The target is a VWFA domain-containing protein from Agaricomycetes.

Target sequence: MDLIRRITGTPKSSSHGDGLPDYNTEQALQVLRDYDIVFLVDDSGSMYGSRWAEAGRALAGVTRTAAQYDSNGVDIYFLNSPTHGLSMTSEADVMKLFQSIEPYGPTPTGDRLDRLMGMYLTYMEGARTQNMAPPKPINFIVITDGVATDDVTSVIVNAANRLERNNALLSQLGIQFFQIGNDSAATKSLKQLDNELTEKYKIRDIVDTTPYKKKPLTEKAIIKVLLGGINRRVDKQGGGAVLQK

Starting nanobody, numbered sequentially along its chain: EVQLVESGGGVVQPGGSLRLSCAASGFTFSSYFMYWYRQAAGIERELIASIGTSGDAEYVDSVKGRFTISRDNSENTMYLQMNSLRAEDTGLYYCAAKEPHKFFRNGGFRKLYWGQGTLVTVSS

Modelled complex:
Amino acid sequence: MDLIRRITGTPKSSSHGDGLPDYNTEQALQVLRDYDIVFLVDDSGSMYGSRWAEAGRALAGVTRTAAQYDSNGVDIYFLNSPTHGLSMTSEADVMKLFQSIEPYGPTPTGDRLDRLMGMYLTYMEGARTQNMAPPKPINFIVITDGVATDDVTSVIVNAANRLERNNALLSQLGIQFFQIGNDSAATKSLKQLDNELTEKYKIRDIVDTTPYKKKPLTEKAIIKVLLGGINRRVDKQGGGAVLQK
Amino acid sequence: EVQLVESGGGVVQPGGSLRLSCAASGFTFSSYFMYWYRQAAGIERELIASIGTSGDAEYVDSVKGRFTISRDNSENTMYLQMNSLRAEDTGLYYCAAKEPHKFFRNGGFRKLYWGQGTLVTVSS
């Protein structure tokens, strides 16, 4: 199944939503311990209220699930607030982190993502030149309710080019965008980001997007998209298929 | 003491096959990421394949479809099955192992273990 999907060469107009295969939950979730999970959460003013509570509950759920598989926890950063949580393993601590922040300000997705990815990529480049193993594969999960106030596309294109120049494996760095709320401009922006990056800029496929789907964002939705993105990017022949176990 | 010992290298004709092994000791093998690197003469060492603790494998484009990395945690051994070998596959093949640590937690250097390498020569 995975080999056929990867080698068919048949392009799809959409790679999102219910098109992803079901997972064997226990074996699929063990893959999480092989990846760093870093949330980048929109704390702009429009997130105040029910969107903030929704984001907090979803991330607390992912944190609980990741801790069960010895992933060494998740990291949580915000677009505006300098507050963050590293290696978080406790639902309660994630909820406290969210309670300590009052959403305010713009949506500087590009700048914040660039800083976090830049640190990681600089280390990866140094490791390669010193004949060291690459850092642990990483996935940045961006949770947002609006259109970024800065240039996200250039940040992603630059990161993809750095990965390519260093012969990084496709799973080395991934970015997943999730929409909270129903802003139609944000929905359009995420769809364009997903569809245009590979075709217009001819870069490796490292971005997945989940626009608004008329229901709350959940732990299960985040994990499903994360595992689906990993499965699209890795070869399962050596250890068995995560999708078909 | 941590040891990684490669074996299975040799001389083979183009189109041929070889299977490399890496026997590991001195650490909890099942908890480490394992890698194959290769180094051609006069060129820097390059990563060609990796396998995570879950058994998910990944390859650089130049070997995809021809090479298969695998691990047997019960034997503390990693393998590289190399098929359809080409002259450009000639080089020293190194086994490497790394404990997966969160990047942002410490931000720092992580210990890396290397084998001594096994020579693969593809020539007619």

The structures and binding effects described here all come from computer prediction, and none was measured in a lab.

What does F103R do in the nanobody's CDR3? The phenylalanine rests against target M119, Y120 and Y123, and its backbone hydrogen-bonds to D36. Predicted binding is far weaker, so F103 stays. The mutant cannot be placed reliably on the target, though a charge plausibly suits this largely hydrophobic patch poorly.

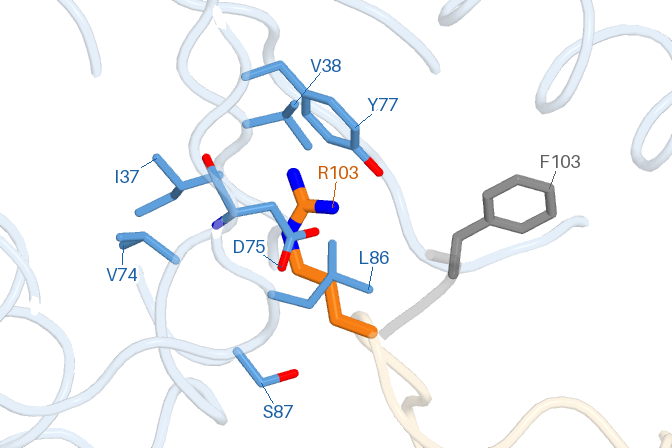
F103R overlaid on the starting pose near target V38, D75 and Y77, with the old side chain gray, the new one orange and target residues blue. Here and below, any dashes link polar atoms that lie close in one sampled model; the description keeps to bonds found in a majority of the models.

How about L112I, where the CDR3 leucine touches target M132 and A133? This edit is predicted to be strongly deleterious and is dropped. With no dependable structure of the complex, the cause is uncertain, but isoleucine branches closer to the backbone and may fit badly.

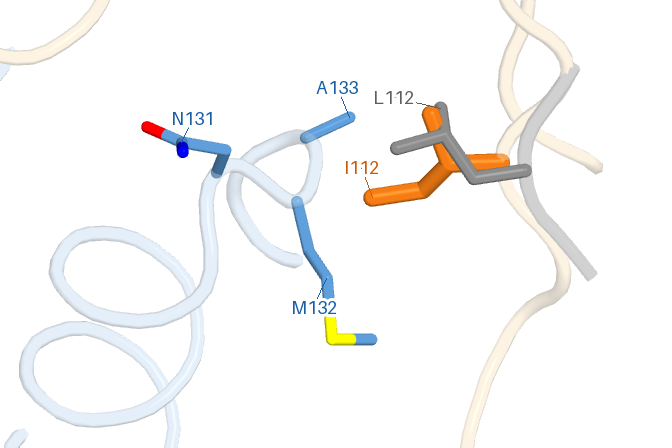
L112I overlaid on the starting pose near target N131, M132 and A133.

What happens when G52L adds a side chain in CDR2? The glycine only grazes target D34. The mutant is predicted to bind far more tightly and becomes the current lead. Leucine settles against target D34 and Y35, probably filling space that glycine leaves empty.

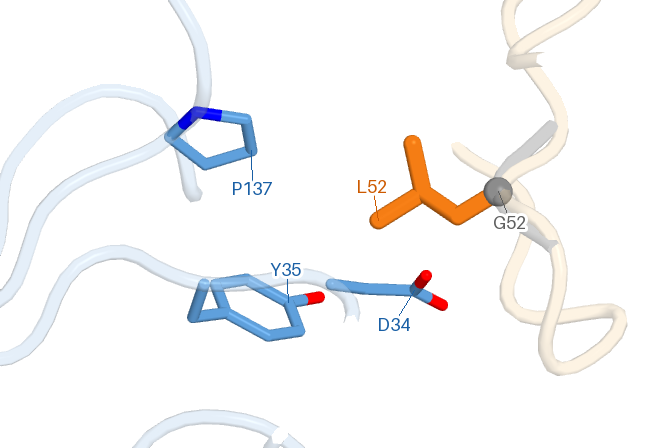
G52L beside target D34, Y35 and P137.

Next door in CDR2, what does T53N do? Threonine hydrogen-bonds to target D34 through both backbone and side chain. The edit is expected to hurt badly, and T53 is kept. Asparagine merely brushes target R33 and D34, while binder D56 loses its hold on target V234 and K236. Both side chains are polar, so threonine's particular geometry seems to matter.

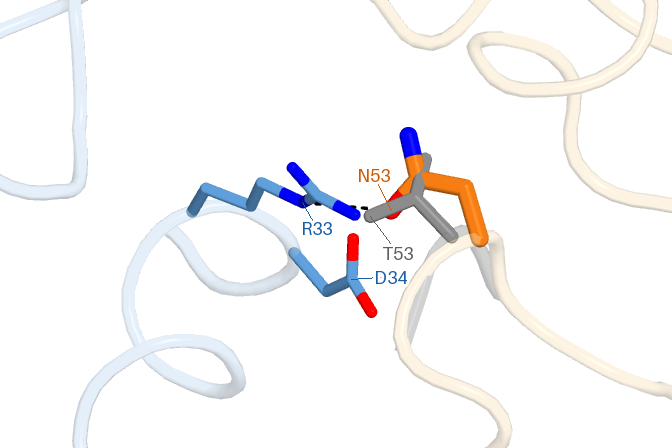
T53N beside target R33 and D34.

Does R110T matter in CDR3, where arginine lightly touches target Y123, M132 and A133? It is predicted to be neutral and is not adopted here. Threonine contacts target A133 and makes a backbone hydrogen bond to Y123. Binder D56, however, loses its salt bridge to target K236, which may offset the gain.

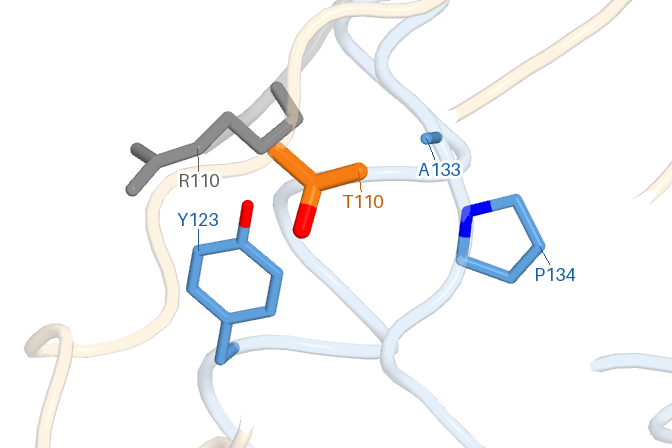
R110T near target Y123, A133 and P134.

What about K98L? This CDR3 lysine lies against target A133 and hydrogen-bonds to the backbone of P134. Predicted binding is about the same, so the current lead stands. Leucine keeps the A133 contact without the hydrogen bond, suggesting that the bond is dispensable.

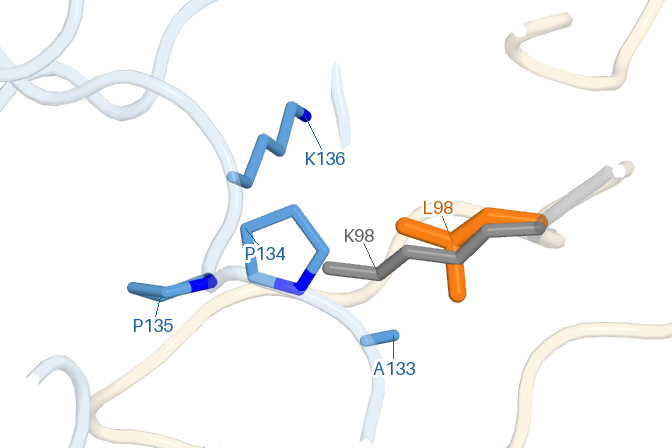
K98L alongside target A133 through K136.

How do E58R and G108N fare together? In CDR2, E58 touches target L169, L170, S171 and V234, with hydrogen bonds to S171 and the L170 backbone. In CDR3, G108 skims target Y123. The mutant is predicted to bind more weakly, and neither edit is kept. Arginine contacts target L169 and hydrogen-bonds to Q172, the asparagine's backbone bonds to target Y123, and the nanobody shifts its position. Losing glutamate's hydrogen bonds may contribute, but the two edits cannot be judged separately.

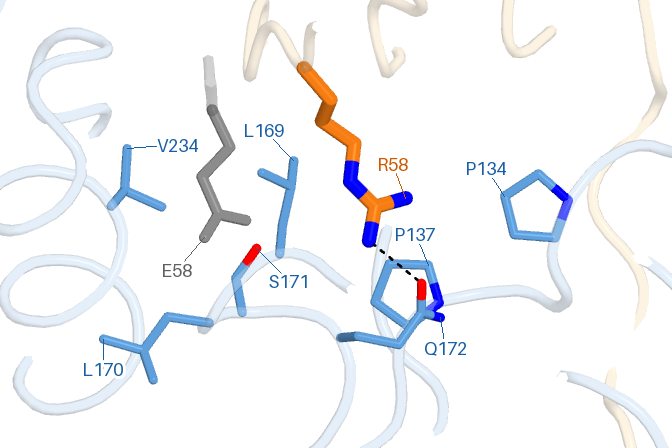
E58R near target L169, L170, S171 and Q172.

What comes of trading charge for a hydrophobic side chain with D56L? The CDR2 aspartate touches target V234 and forms a salt bridge with K236. The edit is predicted to be beneficial and joins G52L in the current lead. Leucine reaches target V31, Y35, V234 and V242. Elsewhere, binder K64 meets target Q237, while binder A57 and Y59 let go of target D235. Covering the hydrophobic patch is probably worth more than the salt bridge.

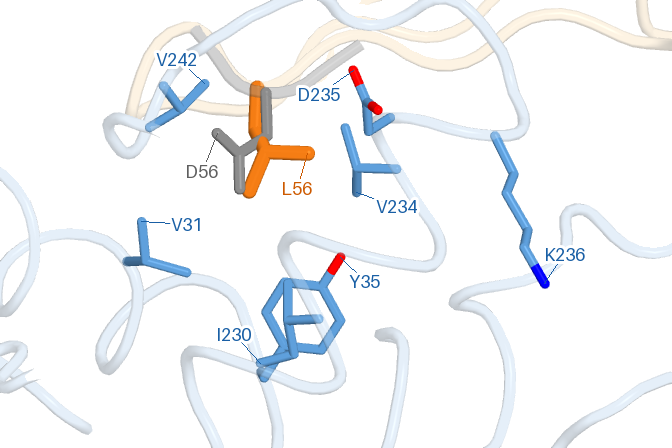
D56L among target V31, Y35, V234, K236 and V242.

What if K98A is paired with R110T in CDR3? K98 still contacts target A133 and the P134 backbone, while R110 now uses its backbone to hydrogen-bond to target Y123 and A133. The pair is expected to help, and both edits enter the current lead. Each new residue sits against target A133, with T110 retaining the backbone bond there. Binder H101 gains contact with target A133 and Y123, including a hydrogen bond to the tyrosine, although binder F33 and K102 lose some contacts. Shorter side chains may let the loop settle closer. R110T alone is predicted to be neutral in an earlier lead and K98A is never tried alone, so the credit stays with the pair.

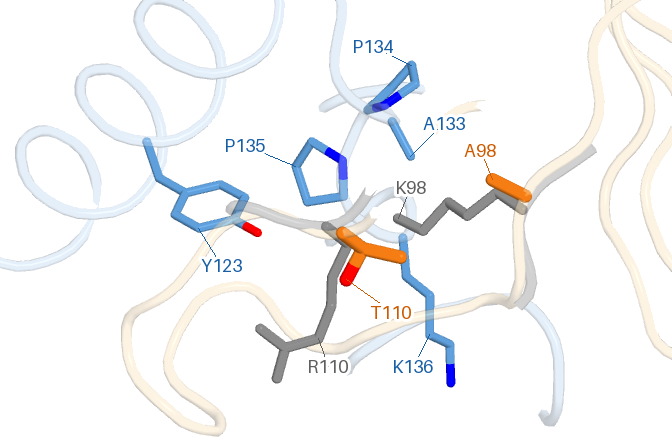
K98A and R110T near target Y123 and A133 through K136.

Does the branching change in L56I matter? The CDR2 leucine now nestles against target Y35, V234 and V242. Predicted binding hardly moves, and leucine stays. Isoleucine touches target V31, V234 and V242, so the patch appears to accept either shape.

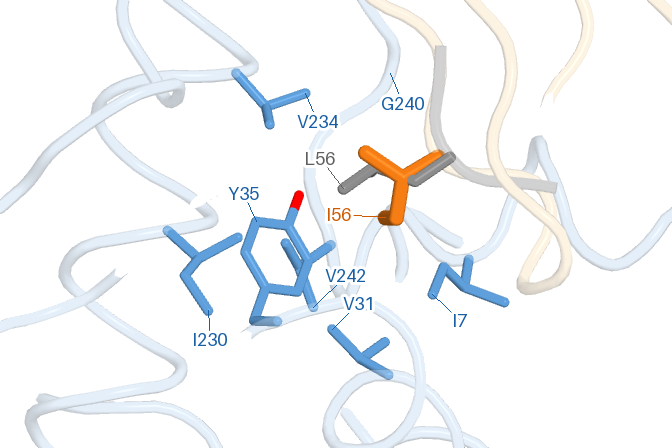
L56I among target V31, Y35, V234 and V242.

What does removing a CDR3 ring with F104S do? In the starting design this phenylalanine touches target residues including V38, M119 and F140, but in the current lead it has no consistent partner. The edit is predicted to be neutral and is left out. Serine only grazes target Y123, and the ring probably contributes little in this version of the loop.

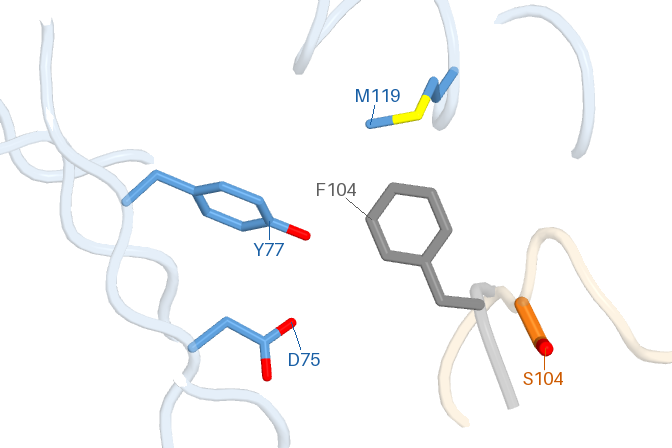
F104S near target D75, Y77 and M119.

How does CDR2 respond to E58V? Glutamate contacts target L169, S171 and V234 and hydrogen-bonds to S171. Binding is expected to be much the same, so E58 remains. Valine touches the same residues without those bonds, while binder Y59 gains a backbone hydrogen bond to target L170 and binder V60 meets target L169. These additions may compensate.

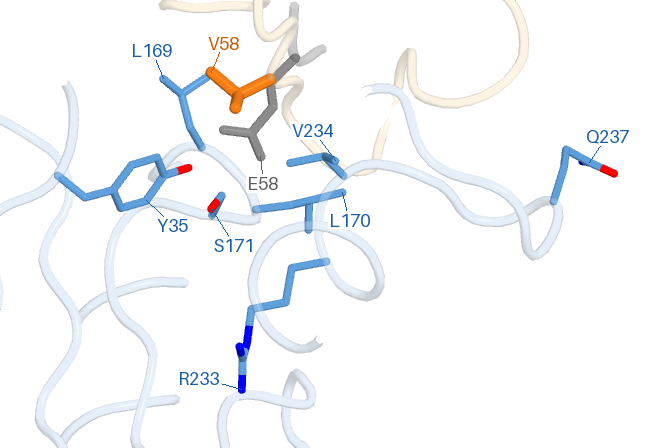
E58V near target L169, L170, S171 and V234.

What about F103I, with the CDR3 phenylalanine now against target M119, Y120, Y123 and I138? The predicted effect is neutral, and F103 is retained. Isoleucine contacts target Y120, Y123 and P135. Set beside the arginine result in the starting design, this suggests that hydrophobic character matters more here than an aromatic ring.

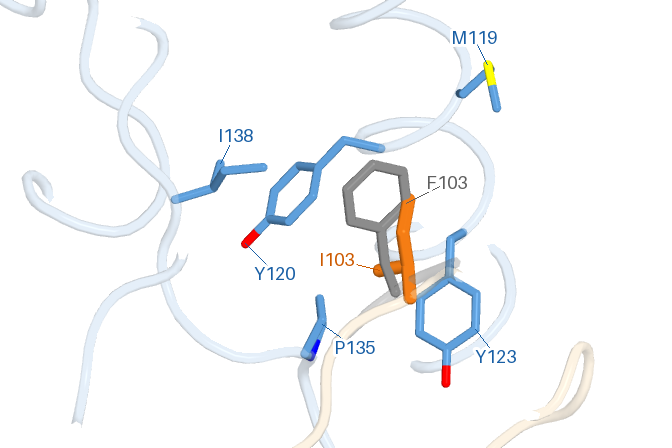
F103I among target M119, Y120, Y123, P135 and I138.

Does adding a hydroxyl through F109Y change anything? This CDR3 ring lies along target Y123, G126, A127, Q130 and M132. Predicted binding is essentially unchanged, and the current lead holds. Tyrosine has the same partners, and its hydroxyl apparently adds little.

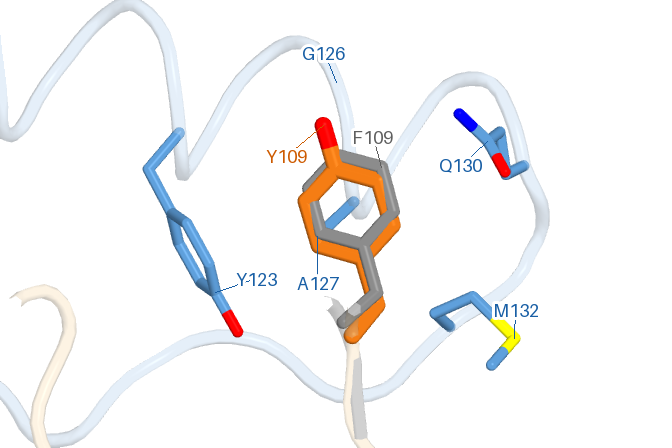
F109Y alongside target Y123, G126, A127, Q130 and M132.

And what does F109W do, putting a larger ring where phenylalanine covers that surface? It too is predicted to be neutral and is not taken up. Tryptophan keeps those partners and hydrogen-bonds to the backbone of target Y123, while binder L56 loses touch with target V242. The site seems to accommodate all three aromatic rings about equally.

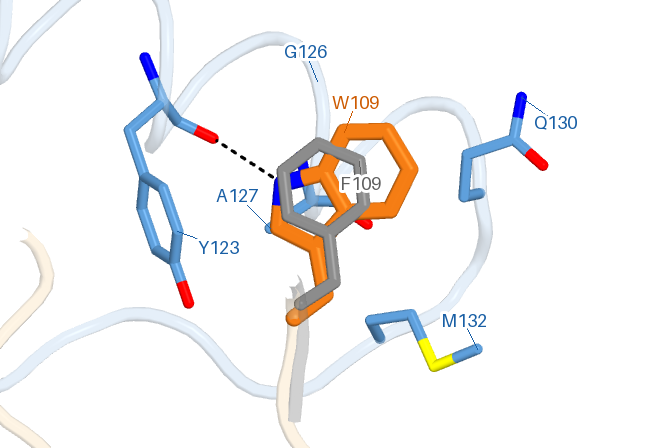
F109W alongside target Y123, G126, A127, Q130 and M132.

The best design overall carries G52L, D56L, K98A and R110T. Its interface is modelled with confidence, and it is predicted to bind far more tightly than the starting nanobody.

Final sequence: EVQLVESGGGVVQPGGSLRLSCAASGFTFSSYFMYWYRQAAGIERELIASILTSGLAEYVDSVKGRFTISRDNSENTMYLQMNSLRAEDTGLYYCAAAEPHKFFRNGGFTKLYWGQGTLVTVSS

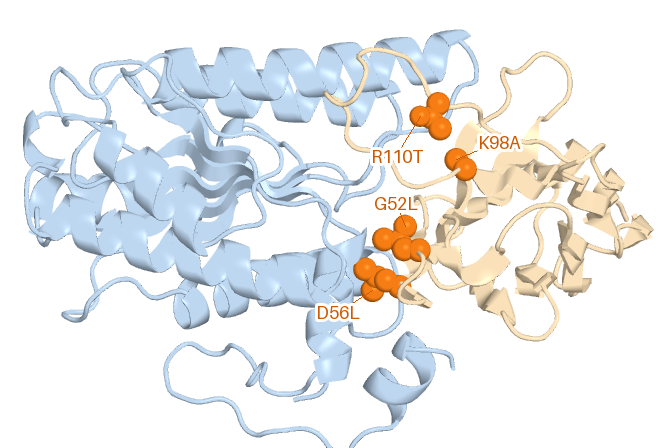
The final complex, with the target pale blue, the binder pale orange and the side chains that differ from the start as orange spheres.

In CDR2, the predictions favor hydrophobic side chains around a polar center. That means leucine at 52 against target D34 and Y35, and leucine or isoleucine at 56 against target V234 and V242. Between them, binder T53 and S54 hydrogen-bond to target D34. Binder position 58 takes either glutamate or valine beside target L169 and S171.

In CDR3, they favor a hydrophobic residue at 103 and accept any of the three tested rings at 109, both next to target Y123. They also favor the compact pair A98 and T110, along with leucine at 112, around target A133. Binder H101 hydrogen-bonds to target Y123 and binder K102 forms a salt bridge with target D75, though neither is tested by an edit.

The predictions argue against arginine at binder position 103 and against combining R58 with N108. They also warn against trusting swaps that look mild, since asparagine at 53 and isoleucine at 112 are each expected to weaken binding greatly.